# Side-chain changes in a nanobody against a Vibrio DUF3069 protein

The target, a DUF3069 domain-containing protein from Vibrio: MSDNQITLTIDDASPELKQVIVFDEVPEGMHDMLVSIHHASMASVQQAWDQLPKSAQNVVDNFEQFHALVTVGQGFAGVQLLEEFDSMPQTQNLTDEQKEASRASMLNDVLERCVKDMVKQVKKARRDPILKSEFVEVFKR

The starting binder, a 112-residue nanobody: EVQLVESGGGLVQAGGSLRLSCVASGIFIFPILMAWYRQPPGNERDWVATIGLVRTDYADSVKGRFTVSRDNAKNTLYLQMNSLEPEDTATYYCWDDSDDIWGQGTLVTVSS

Co-folded model of the target and the binder:
Amino acid sequence: MSDNQITLTIDDASPELKQVIVFDEVPEGMHDMLVSIHHASMASVQQAWDQLPKSAQNVVDNFEQFHALVTVGQGFAGVQLLEEFDSMPQTQNLTDEQKEASRASMLNDVLERCVKDMVKQVKKARRDPILKSEFVEVFKR
Amino acid sequence: EVQLVESGGGLVQAGGSLRLSCVASGIFIFPILMAWYRQPPGNERDWVATIGLVRTDYADSVKGRFTVSRDNAKNTLYLQMNSLEPEDTATYYCWDDSDDIWGQGTLVTVSS
Repeated sequence: MSDNQITLTIDDASPELKQVIVFDEVPEGMHDMLVSIHHASMASVQQAWDQLPKSAQNVVDNFEQFHALVTVGQGFAGVQLLEEFDSMPQTQNLTDEQKEASRASMLNDVLERCVKDMVKQVKKARRDPILKSEFVEVFKR
Repeated sequence: EVQLVESGGGLVQAGGSLRLSCVASGIFIFPILMAWYRQPPGNERDWVATIGLVRTDYADSVKGRFTVSRDNAKNTLYLQMNSLEPEDTATYYCWDDSDDIWGQGTLVTVSS
């Protein structure tokens, strides 16, 4: 049990994020990172959601589902990049603050790509019943 | 630019196994529908398997012998092929449904 108020854990995850984590069998080692990037990305993902036409919004029912899918994509896409960053000899010379800033920048670049990709998928699913059913099934239970 | 690169093909005896890989770049495979196809020599491409978030589907000819899977952290799609038969000889391609993009293919030859 964590008493650290600045550290988010899986217990802090939204129901929608938990649903995608369980459904895709996301490794436990990623759970806390996913909760953290989910919290950090709220405003930017909300902005992308608000710009979607209503027909595309209806594919996943609500913002919370859209955000959960983006978050899990961001986590998967980012994990390899972060591991490579941490293992490079050049990063041994960075201060902790510099490392954290670099990790945040890398995750934000990944987020921008994941948002674009998810917008594309949601728009496609309006006319692709197989793809739409995949989104529905994740959140049905 | 989206690219798919297959690997893992080769020559194998009937009854043997191979694992094919398809590494994607320029797109994240989560949550895309992806598929494996194969093209036997002198024939058209045939569907083999599809993988999405929820489902996997297989052609009847490979059901029970082949398993499609993915590792989202490595952005890689796999095809585990067991109990290979000479009729499985083909060039295997992965396919990205979202962009309608194919890989270059990897050749699997199954000898008697």

All structures and binding effects here are model predictions, not experimental findings. Residues are numbered sequentially along each chain, without an antibody scheme.

The site is almost entirely helical, with hydrophobic patches among charged residues. In the binder's CDR1, F28 lies against target A77, V110, R113 and C114, while F30 covers target D24, L69, V72, G73 and F76. CDR2 gathers around target E134, which hydrogen-bonds to the backbone of binder L53 and V54. In CDR3, D97 and D99 pair with target K124 and K120, and framework R70 forms a salt bridge with target D24.

## 1. L53F

The predicted consequence of L53F is weakened binding. In the starting design, this CDR2 leucine touches target V138. Phenylalanine keeps that contact and the backbone bond, and adds packing against target L69, E134 and F135. The ring may fit less comfortably, although the contacts alone do not explain the loss.

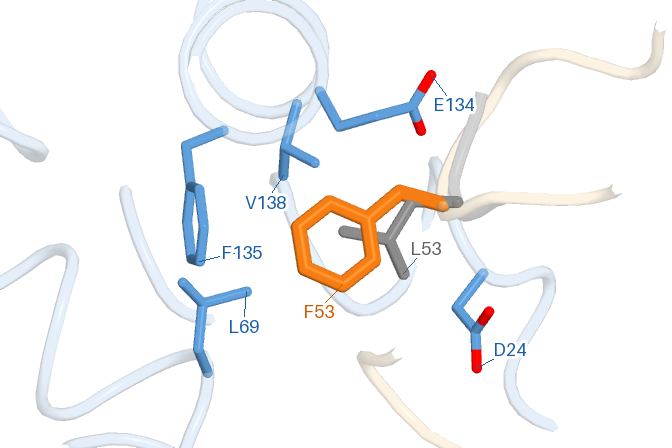
L53F, with the old side chain in gray, the new one in orange, and target D24, L69, E134, F135 and V138 in blue. Here and below, any dashes link polar atoms that lie close in one sampled model; the text counts only contacts that most of the models share.

## 2. V54I

Per the model, V54I probably lowers affinity sharply. Binder V54 nestles against target F23, E134 and E137, whereas the isoleucine variant cannot be placed reliably. There may be little room for an extra carbon.

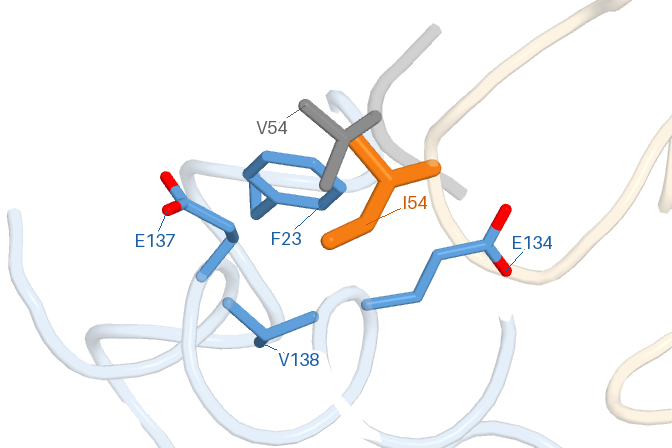
V54I beside target F23, E134, E137 and V138.

## 3. V54T

Next is V54T, which is expected to bind more loosely than the running best. Threonine keeps valine's contacts and adds hydrogen bonds to target E134 and E137. Nearby, binder R55 gains packing against target E134, and binder L33 loses target L131. The new bonds plausibly fail to repay the cost of stripping water from a hydroxyl.

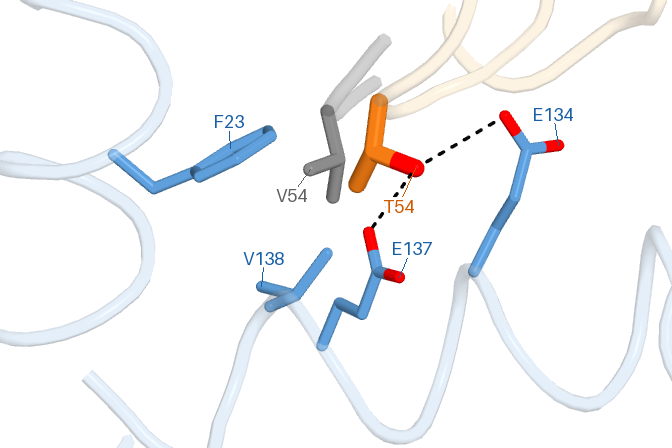
V54T with target F23, E134, E137 and V138.

## 4. L33I + R55G

With L33I + R55G, modelled binding suffers badly. Binder L33 in CDR1 ordinarily rests against target L131 and E134, while R55 in CDR2 hydrogen-bonds to target S133 and forms a salt bridge with E134. The variant has no dependable binding geometry. Removing the arginine side chain is a likely cost, but the two changes cannot be separated.

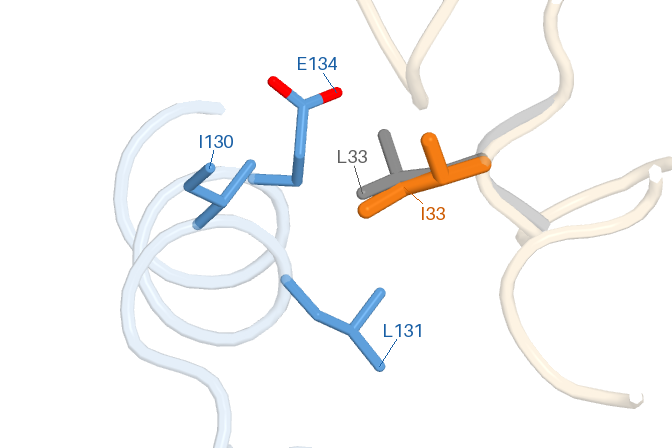
L33I laid onto the earlier design's pose, near target I130, L131 and E134.

## 5. F30L + L33E

The computed consequence of F30L + L33E is greatly weakened binding, and the model cannot settle on a placement. Leucine offers less surface to the target patch from L69 to F76, and glutamate would put a negative charge beside target E134. Either CDR1 change could be responsible.

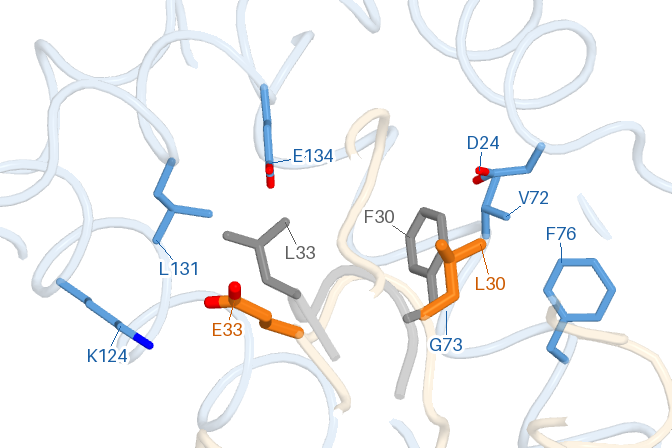
F30L + L33E with target D24, V72, G73, F76, K124, L131 and E134.

## 6. L53A

According to the model, L53A probably lowers affinity a great deal. No trustworthy complex emerges. Alanine could still offer the backbone bond to target E134, so the inference is that leucine's side chain, against target V138, helps seat CDR2.

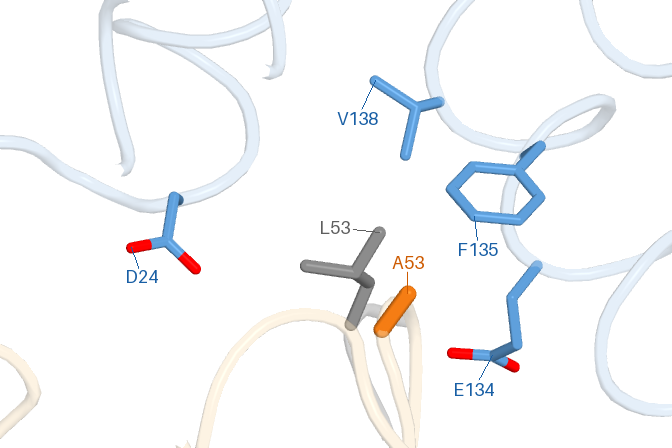
L53A laid onto the earlier design's pose, near target D24, E134, F135 and V138.

## 7. R55H + D57R

The variant is now R55H + D57R, and it is a tighter predicted binder than the running best. Binder H55 gives up arginine's salt bridge and its bond to target S133. Instead, it hydrogen-bonds to target E134 through backbone and side chain, and lies against E134 and E137. Binder position 57, previously without a steady contact, takes over the salt bridge to E134, and binder V54 gains target V138.

CDR2 seems to enclose the glutamate more fully, though neither change can be credited alone. Both are carried forward.

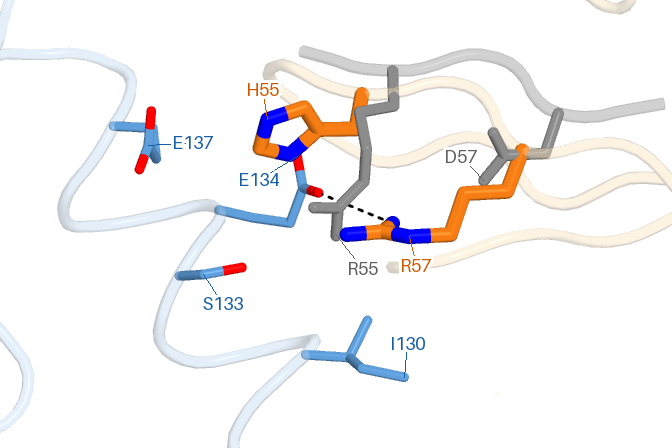
R55H + D57R with target I130, S133, E134 and E137.

## 8. L53F + H55K

As for L53F + H55K, predicted binding suffers against the new running best. Binder F53 touches the same target residues as leucine now does: E134, F135 and V138. K55 trades histidine's side-chain contacts with target E134 for a salt bridge to E137. Binder P31 gains a backbone bond to target Q121 but leaves F135, and binder N72 loses its hydrogen bond to target D24. A looser hold on E134 may contribute, as may the ring.

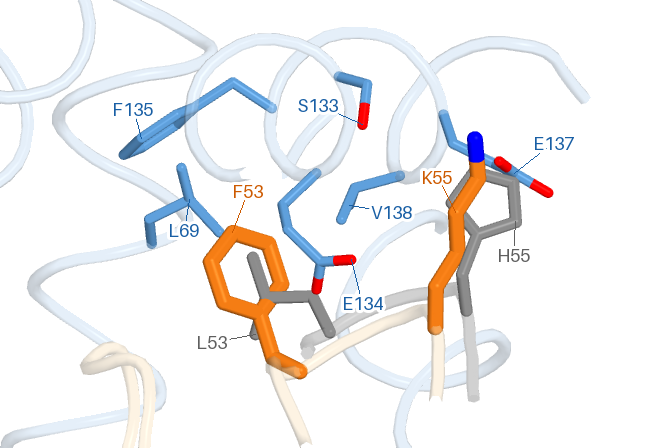
L53F + H55K with target L69, S133, E134, F135, E137 and V138.

## 9. L53N + H55P

The expected result of L53N + H55P is much weaker binding. The variant's position on the target is uncertain. Asparagine would put a polar group against target F135 and V138, while proline removes histidine's ring and backbone NH and constrains the loop. Either could disrupt CDR2.

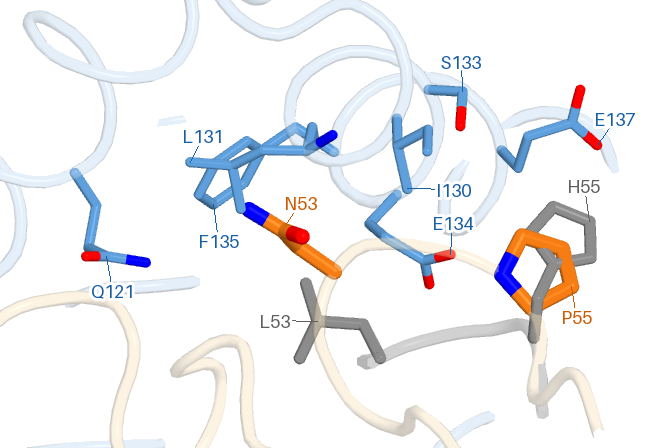
L53N + H55P laid onto the earlier design's pose, near target residues including S133, E134, F135 and E137.

## 10. L53F

Per the model, L53F alone probably lowers affinity steeply from the running best. The ring keeps target E134 and V138, but leaves F135 and reaches F23, D24 and L69. Binder F30 meanwhile loses L69, suggesting that the two rings compete for space in this design.

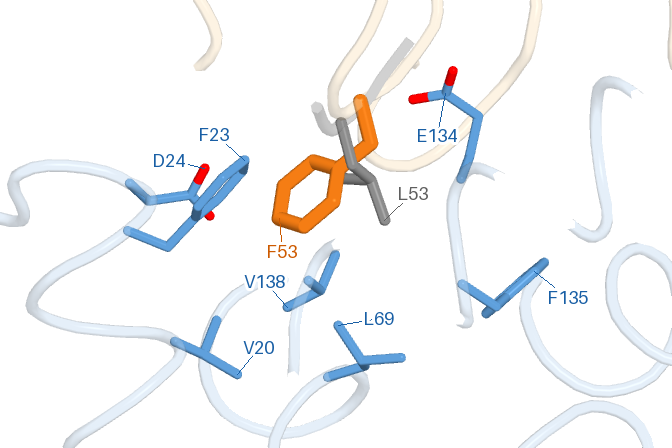
L53F with target V20, F23, D24, L69, E134, F135 and V138.

## 11. F30Y + D97K

Here the changes are F30Y + D97K, and predicted binding is about as tight as for the running best. Binder Y30 adds a hydrogen bond to target D24, a backbone bond to Q121, and packing against F76 and M118. In CDR3, K97 pairs with target D128, replacing the salt bridge to K124 with a backbone bond.

Binder I27, I29 and I32 gain contacts, but G26 loses its bond to target R113, and F28 leaves target A77 and C114. Gains and losses may cancel, and neither change is kept.

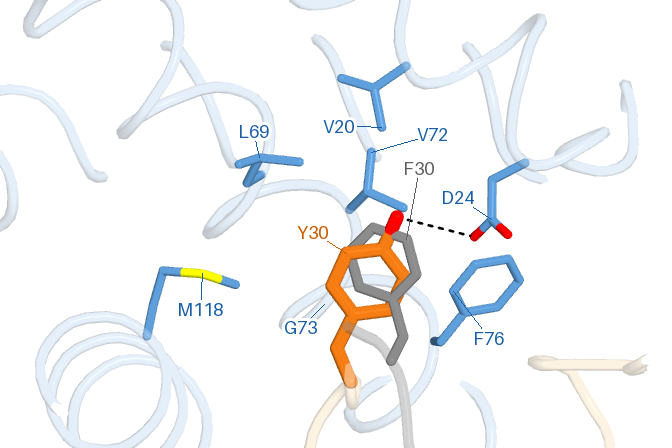
F30Y with target V20, D24, L69, V72, G73, F76 and M118.

## 12. V54I

With V54I on the current running best, computed binding suffers. Isoleucine keeps the backbone bond to target E134 and contact with E137 and V138, but loses packing against F23 and E134. Binder P31 also leaves target F135. The larger side chain appears to sit less well than valine.

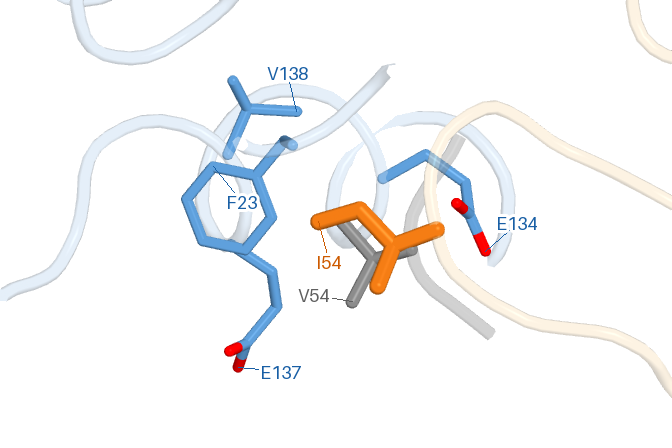
V54I among target F23, E134, E137 and V138.

## 13. D97G

The predicted consequence of D97G is strengthened binding. Binder D97 pairs with target K124 but also sits near the like charge of target D128. Glycine has neither interaction and bonds to K124 through its backbone. CDR1 contacts shift too: I29 gains target C114 and D117, and I32 gains a backbone bond to target Q121, while G26 loses target R113 and F28 loses target A77 and C114.

Relief of repulsion is a plausible reason, perhaps helped by glycine's flexibility. D97K also removes the acid, without a net gain, but is seen only alongside F30Y. D97G is carried forward.

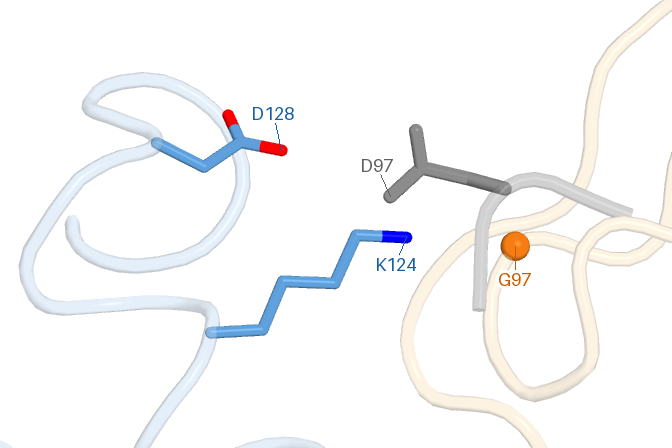
D97G with target K124 and D128.

## 14. L53F

In the model, L53F on this background probably lowers affinity severely. Leucine holds target V138 and the backbone bond to E134, whereas the variant finds no convincing placement. Altering CDR3 has apparently not made the ring easier to accommodate.

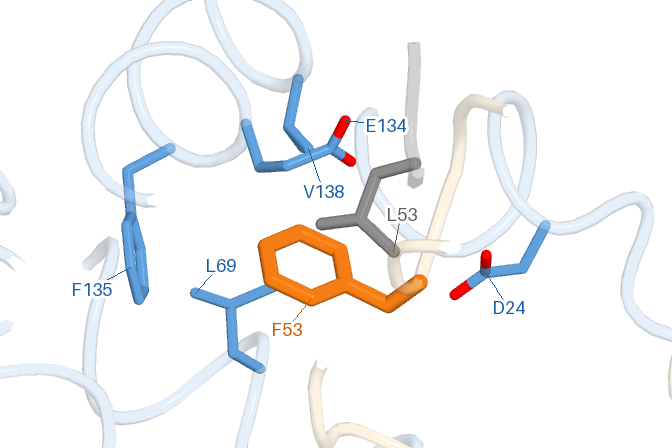
L53F near target D24, L69, E134, F135 and V138.

## 15. L53I

The change here is L53I, giving a far looser predicted binder than the running best. Isoleucine retains leucine's contacts and adds target F135. Binder G26, F28 and F30 regain target R113, A77 and L69, respectively, while binder I29 and I32 lose their recent gains. Branching near the backbone may strain CDR2, but the contacts do not explain so large a drop.

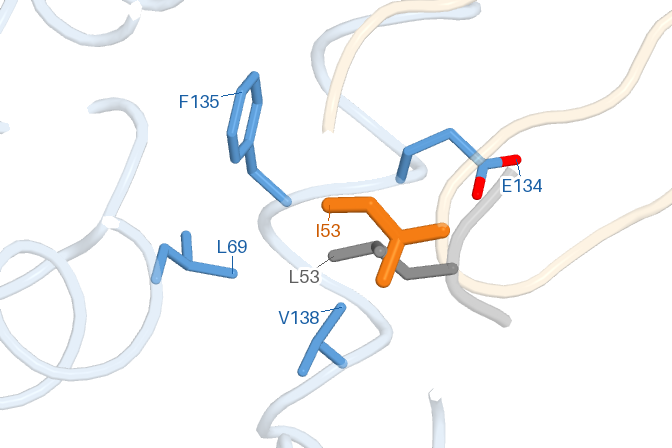
L53I with target L69, E134, F135 and V138.

## 16. I32R

With I32R, predicted binding improves. In CDR1, I32 lies against target Q121, L131, E134 and F135 and has a backbone bond to Q121. Arginine gives these up for a salt bridge with target D117, despite the nearby positive charge of target K120. Binder F28 settles back against target A77, R113 and C114, while binder I29 loses target C114 and D117, and binder R57 loses a bond to target S133.

The salt bridge and reseated F28 plausibly outweigh the losses. I32R is carried forward.

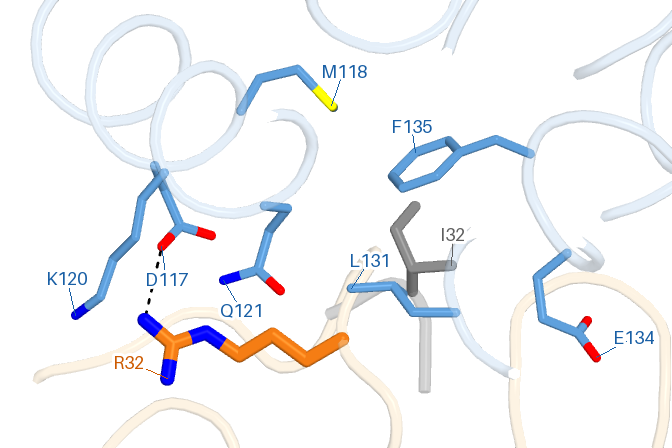
I32R with target D117, M118, K120, Q121, L131, E134 and F135.

## 17. P31S

The modelled consequence of P31S is weakened binding. This CDR1 proline fits against target M118, Q121 and F135, whereas serine only grazes these residues, along with D117 and L131. Lost packing and a more flexible loop are both reasonable explanations.

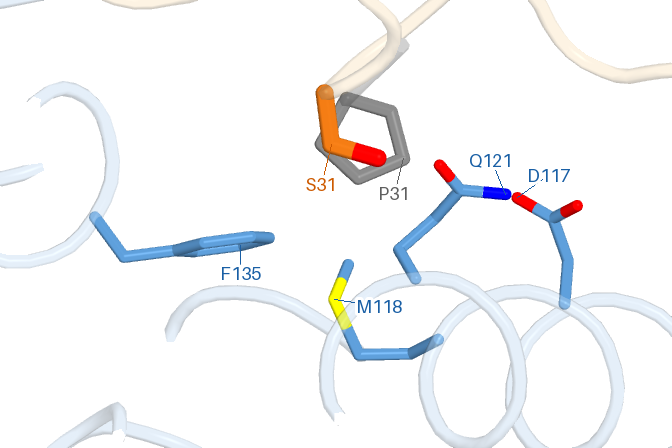
P31S with target D117, M118, Q121 and F135.

## The final design and what the target wants

The best design carries I32R + R55H + D57R + D97G: EVQLVESGGGLVQAGGSLRLSCVASGIFIFPRLMAWYRQPPGNERDWVATIGLVHTRYADSVKGRFTVSRDNAKNTLYLQMNSLEPEDTATYYCWDGSDDIWGQGTLVTVSS

It is predicted to bind far better than the starting nanobody, and its interface is modelled with confidence.

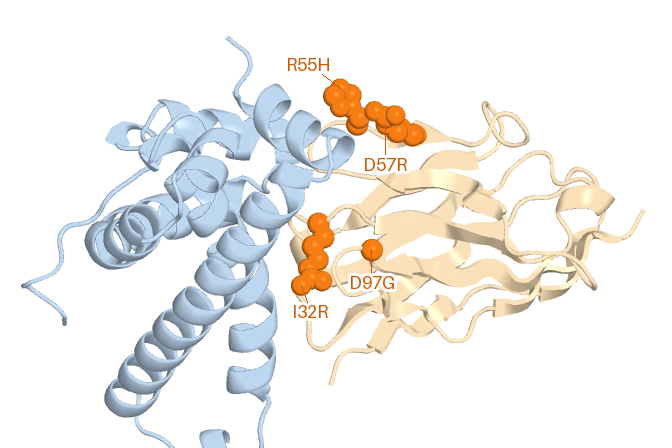
The whole final complex, with the target in pale blue, the binder in pale orange, and side chains that differ from the start as orange spheres.

The predictions favor a closely fitted hydrophobic center. In CDR2, that means leucine at 53 against target F135 and V138, and valine at 54 against target F23, E137 and V138. In CDR1, they favor proline at 31 against target M118. The best design also keeps binder F28, F30 and L33 on their hydrophobic patches, although none is tested alone.

Around that center, they favor polar side chains matched to the target's acids: binder H55 and R57 together at target E134, R32 at target D117, and glycine instead of aspartate at 97, near target D128. Binder R70 and D99 retain their salt bridges to target D24 and K120.

They disfavor enlarging, shrinking or rebranching binder L53, adding bulk or a hydroxyl at V54, and replacing P31 with serine. At 53 and 54, even changes that add contacts lower predicted affinity, so fit appears to matter more than reach.